Designing a nanobody against a CBS domain-containing protein

The target is a CBS domain-containing protein from Bacteroidota, possibly just one domain of it.

Target sequence: MEAQNVTRFRLTVKGNVKMLTMMDSFATEGRYELSARGANSMRPELQEYVLEEKEVKLTDYFDPNTYQLIEYVNRLASIYNRQHICISKDGAIRGLLNLPEIKTKWEGLKKELMQVNPVAAFEVIRHRDREMDQPVAIIDNLSNTHFMQLFLSDYGAQQELPAKRQTATPDRMGIGFMMPVVQTFRKDQREAGYTIHTEAVLDNSGRIDKGMITRVTGQQELDIRHFTRGSFQHTADGVLQSAEMTVFEQLNEEYKSDLYLQLEKIG

Starting nanobody: EVQLVESGGGLVQAGGSLRLSCVASGIGASIYGMAWYRQPPGNERDWVATILLFELIYADSVKGRFTVSRDNAKNTLYLQMNSLEPEDTATYYCWDWLKEIWGQGTLVTVSS

Computed backbone of the complex, before any changes:
Amino acid sequence: MEAQNVTRFRLTVKGNVKMLTMMDSFATEGRYELSARGANSMRPELQEYVLEEKEVKLTDYFDPNTYQLIEYVNRLASIYNRQHICISKDGAIRGLLNLPEIKTKWEGLKKELMQVNPVAAFEVIRHRDREMDQPVAIIDNLSNTHFMQLFLSDYGAQQELPAKRQTATPDRMGIGFMMPVVQTFRKDQREAGYTIHTEAVLDNSGRIDKGMITRVTGQQELDIRHFTRGSFQHTADGVLQSAEMTVFEQLNEEYKSDLYLQLEKIG
Amino acid sequence: EVQLVESGGGLVQAGGSLRLSCVASGIGASIYGMAWYRQPPGNERDWVATILLFELIYADSVKGRFTVSRDNAKNTLYLQMNSLEPEDTATYYCWDWLKEIWGQGTLVTVSS
Repeated sequence: MEAQNVTRFRLTVKGNVKMLTMMDSFATEGRYELSARGANSMRPELQEYVLEEKEVKLTDYFDPNTYQLIEYVNRLASIYNRQHICISKDGAIRGLLNLPEIKTKWEGLKKELMQVNPVAAFEVIRHRDREMDQPVAIIDNLSNTHFMQLFLSDYGAQQELPAKRQTATPDRMGIGFMMPVVQTFRKDQREAGYTIHTEAVLDNSGRIDKGMITRVTGQQELDIRHFTRGSFQHTADGVLQSAEMTVFEQLNEEYKSDLYLQLEKIG
Repeated sequence: EVQLVESGGGLVQAGGSLRLSCVASGIGASIYGMAWYRQPPGNERDWVATILLFELIYADSVKGRFTVSRDNAKNTLYLQMNSLEPEDTATYYCWDWLKEIWGQGTLVTVSS
């Protein structure tokens, strides 16, 4: 029997999205349990973790006409509440080890959806069935969830990464392009622990598929910007105690997204 | 009462592009839970695409060629259709996913 170190977190999320005259805001509070499971037996360079989302609640809500849709979408997402993952040193998920469990949850949810509203559910079910056969797409989506943005960023930064690097991340508005960024990292030693500071800004030398952005959004004039800042506080033993992250992204003055994440260890 | 009005249909050559609009109006109107369907002449309605909040789902026959977008200020859903084929000829409808309300439709004809 392998010993498990379970760390409990509270995650607060606040987001604002502007798309033309639409202004949506949301806030959530969630509880998560993270368990380290040691090195993967087949690929020992990978580390295994189990993440469980215990409870996530909306604490602010922007449009009553969408309430039933929010509940429906949240139910669809619930099949992923428990994730058993493998992570490489650079902070990337390389495997989802409990995919059979997730598929079993999906089969149960699918039956429930067909009982309540089979006509509306039919095409959503077909889409999700296809997704279950595409593990790479599932991993990409999980990597972009709010908890994972914090955890993976911190994990990678702690692996003695270069102080500055170029990379690309999926856009924050779901348009479907990769945002080229320059990431910087630094570590501040303190008497009782350390703090990891991260930053990412638009890489002006990177390529952006502006034609796709225009096609999807209808916006002809673009002023693309990105800014991410993160702070991760650890004990001397490397235990994450708290984190904050802000993410700002803009396509132009009419399309903006900002996100604030705050993580606290609670047990 | 929610009303949906499609527009933007017309005649287009194969390989061409067309953008359809669906304007939603009335108390309780929303463009966050919507779908596009199409009905080819003499055939049943076929599903084209669905938008649920921010998730977009496309039928295989249109994936990579059609794109859904919206303009919240105008309460309008768009269907951008590129690389049109004669098989895309149909009357196109928007549909409110929650209220199960159809628009009147707009005809698209793709000539070979």

The site is largely helical, taking in target residues N65 to V73 and V119 to H127, along with strand residues such as M22, D24 and F26. Numbering runs sequentially along each chain and follows no antibody scheme. All structures and binding effects here are model predictions, not experimental findings. Each step changes the incumbent, the best binder so far, and is compared with it.

1. Per the model, Y32I/L52I probably impairs recognition of the target. In the incumbent, Y32 of CDR1 rests against target T66, while L52 of CDR2 grazes target L69, Y72, V73 and V124. The variant has no reliable pose, and we cannot separate losing the aromatic ring from reshaping the leucine.

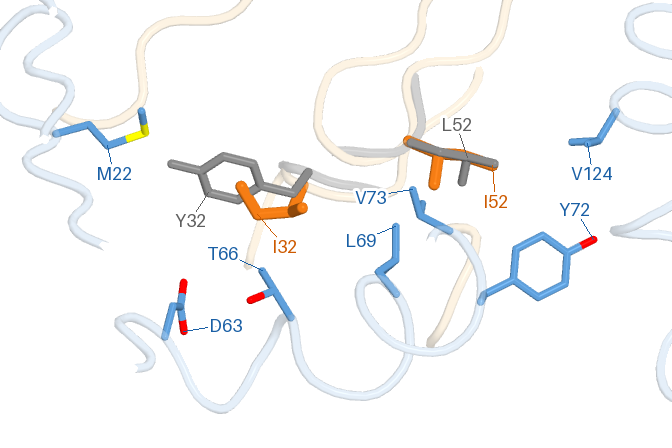
Y32I/L52I overlaid on the earlier pose near target T66, L69, Y72, V73 and V124, with old side chains gray, new ones orange and target residues blue. Only one of the repeated predictions is pictured each time, with dashes for its possible hydrogen bonds; the text counts only contacts that most of the models share.

2. In a word, the prediction for L52N is worse. The leucine's light contacts are with a mostly hydrophobic patch, and with asparagine the model cannot settle on a pose. A polar amide plausibly finds too few hydrogen-bond partners there.

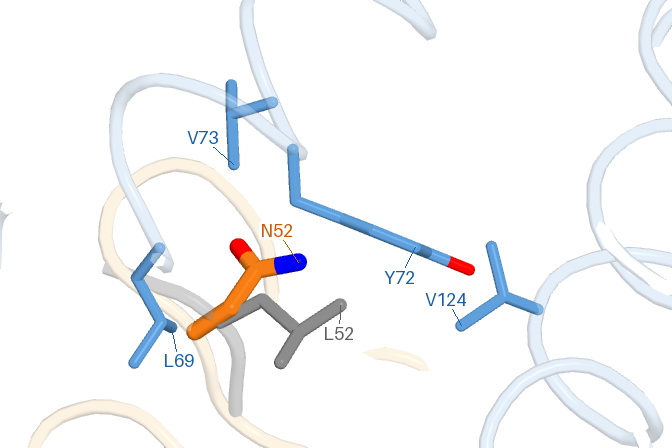
L52N overlaid on the earlier pose, with target L69, Y72, V73 and V124.

3. With Y32N/E55K/L56I, predicted binding worsens. The ring that lay on target T66 is removed, the charge is reversed at CDR2 position 55, which brushed target H127, and L56 had no lasting contact to lose. The pose becomes uncertain. Both variants lacking Y32 have fared worse, but neither isolates it.

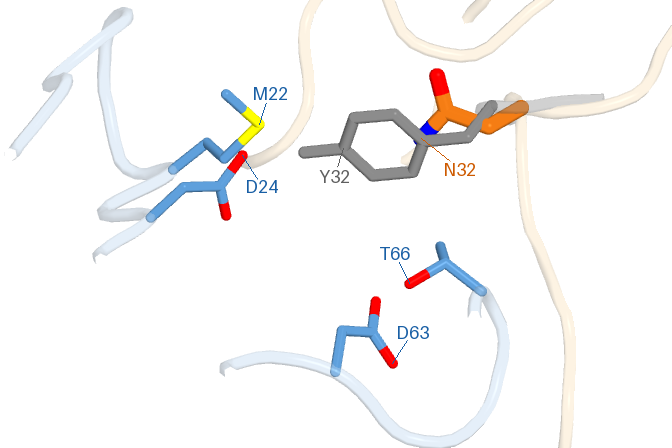
Y32N overlaid on the earlier pose, with target M22, D24, D63 and T66.

4. The I27N/W95V/K99Q variant is predicted to engage the target more strongly than the incumbent, and replaces it. Of the old residues, only W95 in CDR3 touched the target, lightly at A120, and none of the new ones holds a contact. Elsewhere, binder W97 gains packing on target V124, and binder E100 on target V119. CDR3 may be settling differently, though no single change can take the credit.

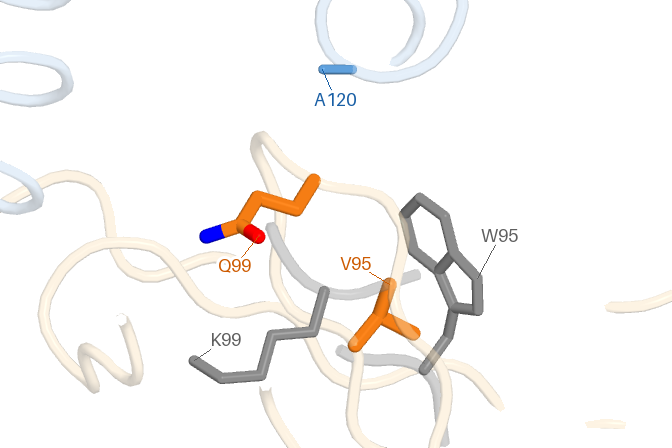
W95V/K99Q, with target A120.

5. The model suggests that L56I alone enhances recognition, and it is carried forward. Neither side chain at this CDR2 position keeps in touch with the target. The binder even loses R70 packing on target M22, the N72 hydrogen bond to target D24 and W97 packing on target V124, so the contacts do not explain the gain.

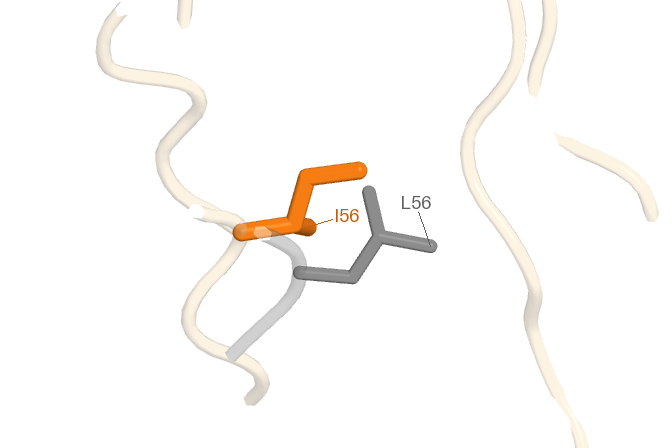
L56I, with no target residue near enough to draw.

6. For G28L/F54L, the forecast is far worse. F54 in CDR2 packed against target F26, L58 and F62, but leucine retains only F26. In CDR1, position 28 loses its faint contact with target N65, S30 its hydrogen bond to target T66, and Y32 its packing on target F62. Leucine may cover this hydrophobic patch poorly, or losing the flexible glycine may disturb CDR1.

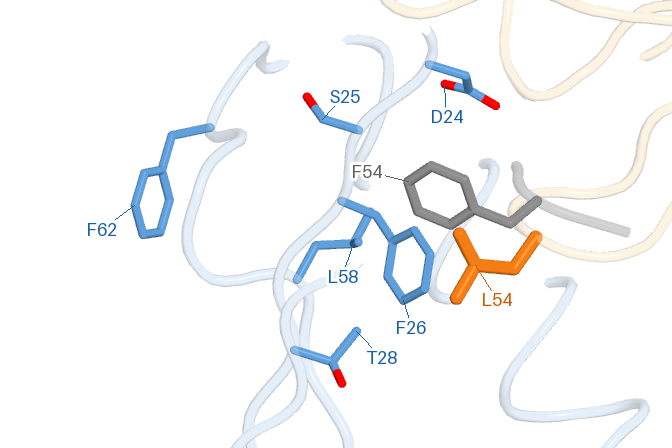
F54L, with target residues including F26, L58 and F62.

7. Under I57V, computed binding falls sharply. I57 in CDR2 packs against target H127, and the valine variant cannot be placed with confidence. Only one methylene group is lost, which suggests that this contact depends on a close fit.

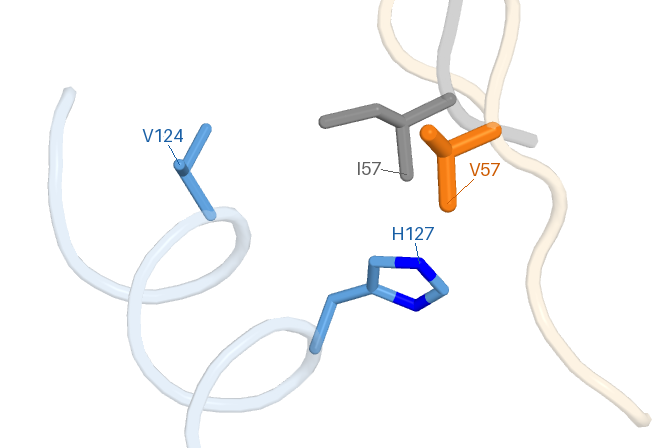
I57V, with target V124 and H127.

8. The T50V variant is expected to bind less strongly than the incumbent. T50 in CDR2 skims target E123 and V124; valine does the same and also brushes target A120. Binder W47 gains a hydrogen bond to target E123 and L52 packs on target V73, while Y32 loses target F62. The hydroxyl may be useful near the glutamate, but these mixed contacts give no clear explanation.

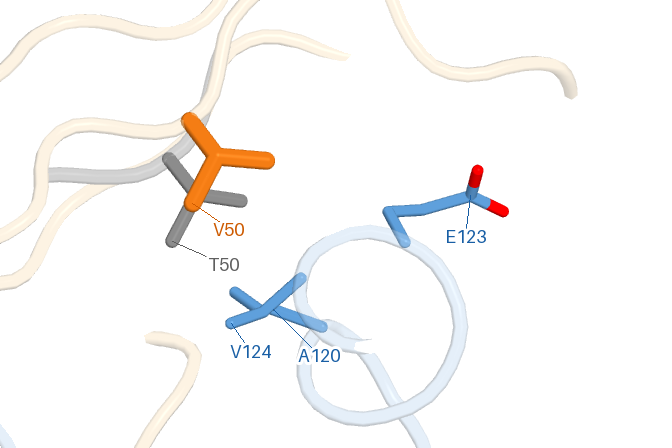
T50V, with target A120, E123 and V124.

9. According to the model, A29F/F54W/L98D severely impairs recognition. A29 in CDR1 lay lightly against target D63 and N65, F54 filled its hydrophobic patch, and L98 in CDR3 grazed target N117 and A120. No dependable pose remains. Crowding by the larger rings or burial of the new charge could be responsible.

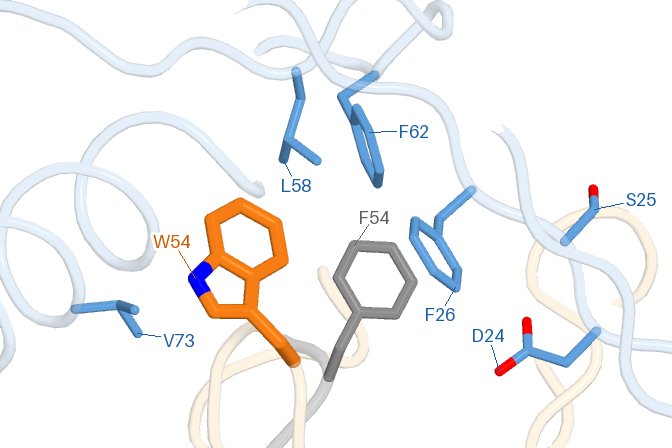
F54W overlaid on the earlier pose, with target residues including F26, L58 and F62.

10. Summed up, G33V/I57Y is predicted to be much worse. G33 in CDR1 just reached target L69, and I57 sat against target H127. Both replacements add bulk, and the model finds no convincing arrangement. Either could be too large for its space.

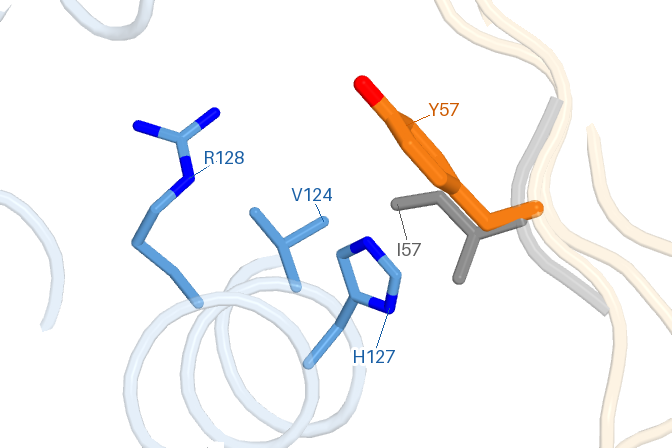
I57Y overlaid on the earlier pose, with target V124, H127 and R128.

11. For L53F/F54Y, modelled binding worsens greatly. L53 in CDR2 nestled against target L69, I70 and V73, next to F54 on its own patch. The variant's placement is unreliable. A rigid ring may not fit where leucine did, and tyrosine may push a hydroxyl into nonpolar surroundings.

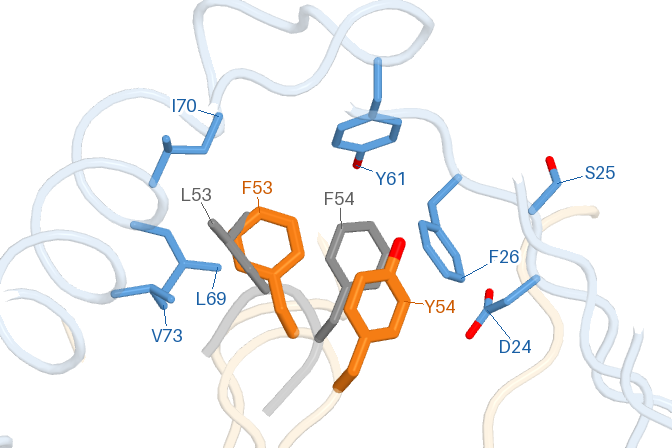
L53F/F54Y, with target residues including F26, L69, I70 and V73.

12. The G33L variant is predicted to engage the target far less strongly than the incumbent. The glycine's slight contact with target L69 gives way to an unresolved pose. This change stands alone and, consistent with step 10, suggests little room for a bulky side chain here.

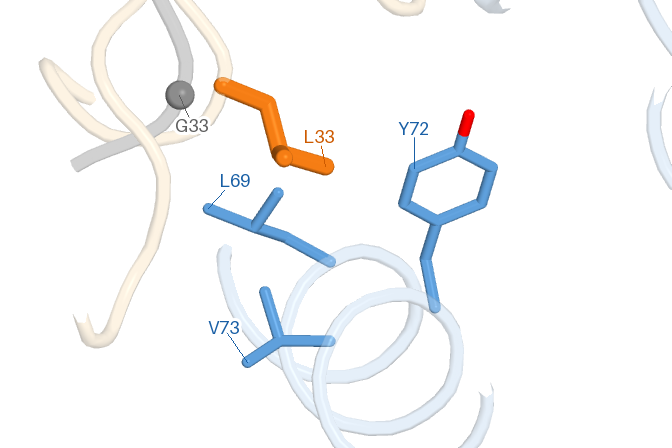
G33L overlaid on the earlier pose, with target L69, Y72 and V73.

13. Per the model, A29W/L52V probably enhances recognition, and it becomes the incumbent. W29 touches target D63 and N65 only lightly, as alanine did. V52 trades the leucine's scattered glancing contacts for firm packing on target V124. Binder S30 gains packing on target N65 and T66, and framework Y37 a hydrogen bond to the backbone of target A120, although binder D60 loses its salt bridge with target R130. A smaller hydrophobic residue at 52 may allow closer seating, but W29 could also contribute.

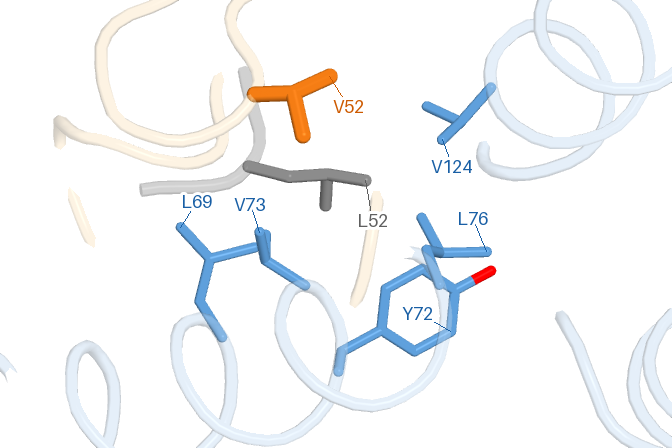
L52V, with target L69, Y72, V73, L76 and V124.

14. The computed verdict on G28A/E100F is far worse. G28 lightly touched target N65 and E100 in CDR3 packed on target P118, whereas the variant has no trustworthy pose. As in step 6, losing the glycine may restrict CDR1, but replacing an acid with a bulky ring could matter as much.

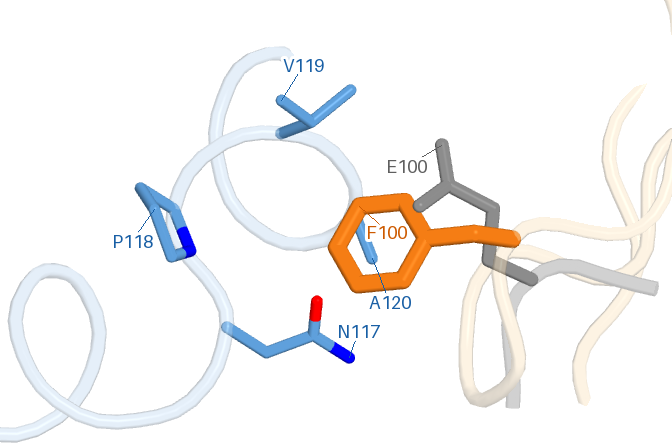
E100F, with target N117, P118, V119 and A120.

The best design comes from step 13 and carries I27N/A29W/L52V/L56I/W95V/K99Q. It is predicted to bind far better than the start, with moderate confidence in its interface.

Final nanobody: EVQLVESGGGLVQAGGSLRLSCVASGNGWSIYGMAWYRQPPGNERDWVATIVLFEIIYADSVKGRFTVSRDNAKNTLYLQMNSLEPEDTATYYCVDWLQEIWGQGTLVTVSS

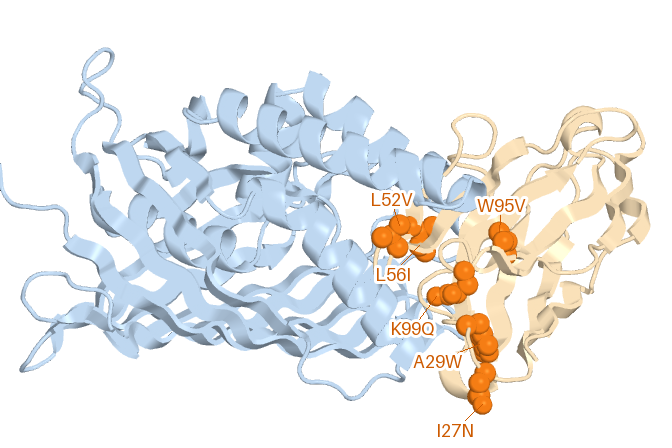
The final complex, with the target pale blue, the binder pale orange and side chains that differ from the start as orange spheres.

What does this target want? The predictions favor closely fitted hydrophobic side chains in CDR2: a compact valine at 52 against target V124, leucine at 53 on target L69, I70 and V73, phenylalanine at 54 on target F26 and F62, and isoleucine at 57 on target H127. Binder Y32 adds a ring against target F62, while W97 and L98 cover the helical surface around target L69 and Y72, with W97 reaching target A120 and V124.

Polar contacts surround this core. Binder S30 hydrogen-bonds to target T66 and Q99 to target Q68, framework R70 and N72 pair with target D24, and framework Y37, T67 and N82 bond to the target backbone.

Single changes favor isoleucine at binder position 56 and argue against asparagine at 52, leucine at 33 and valine at 50 or 57. On the weaker evidence of combined changes, the predictions also favor keeping G28, Y32, L53, F54, L98 and E100.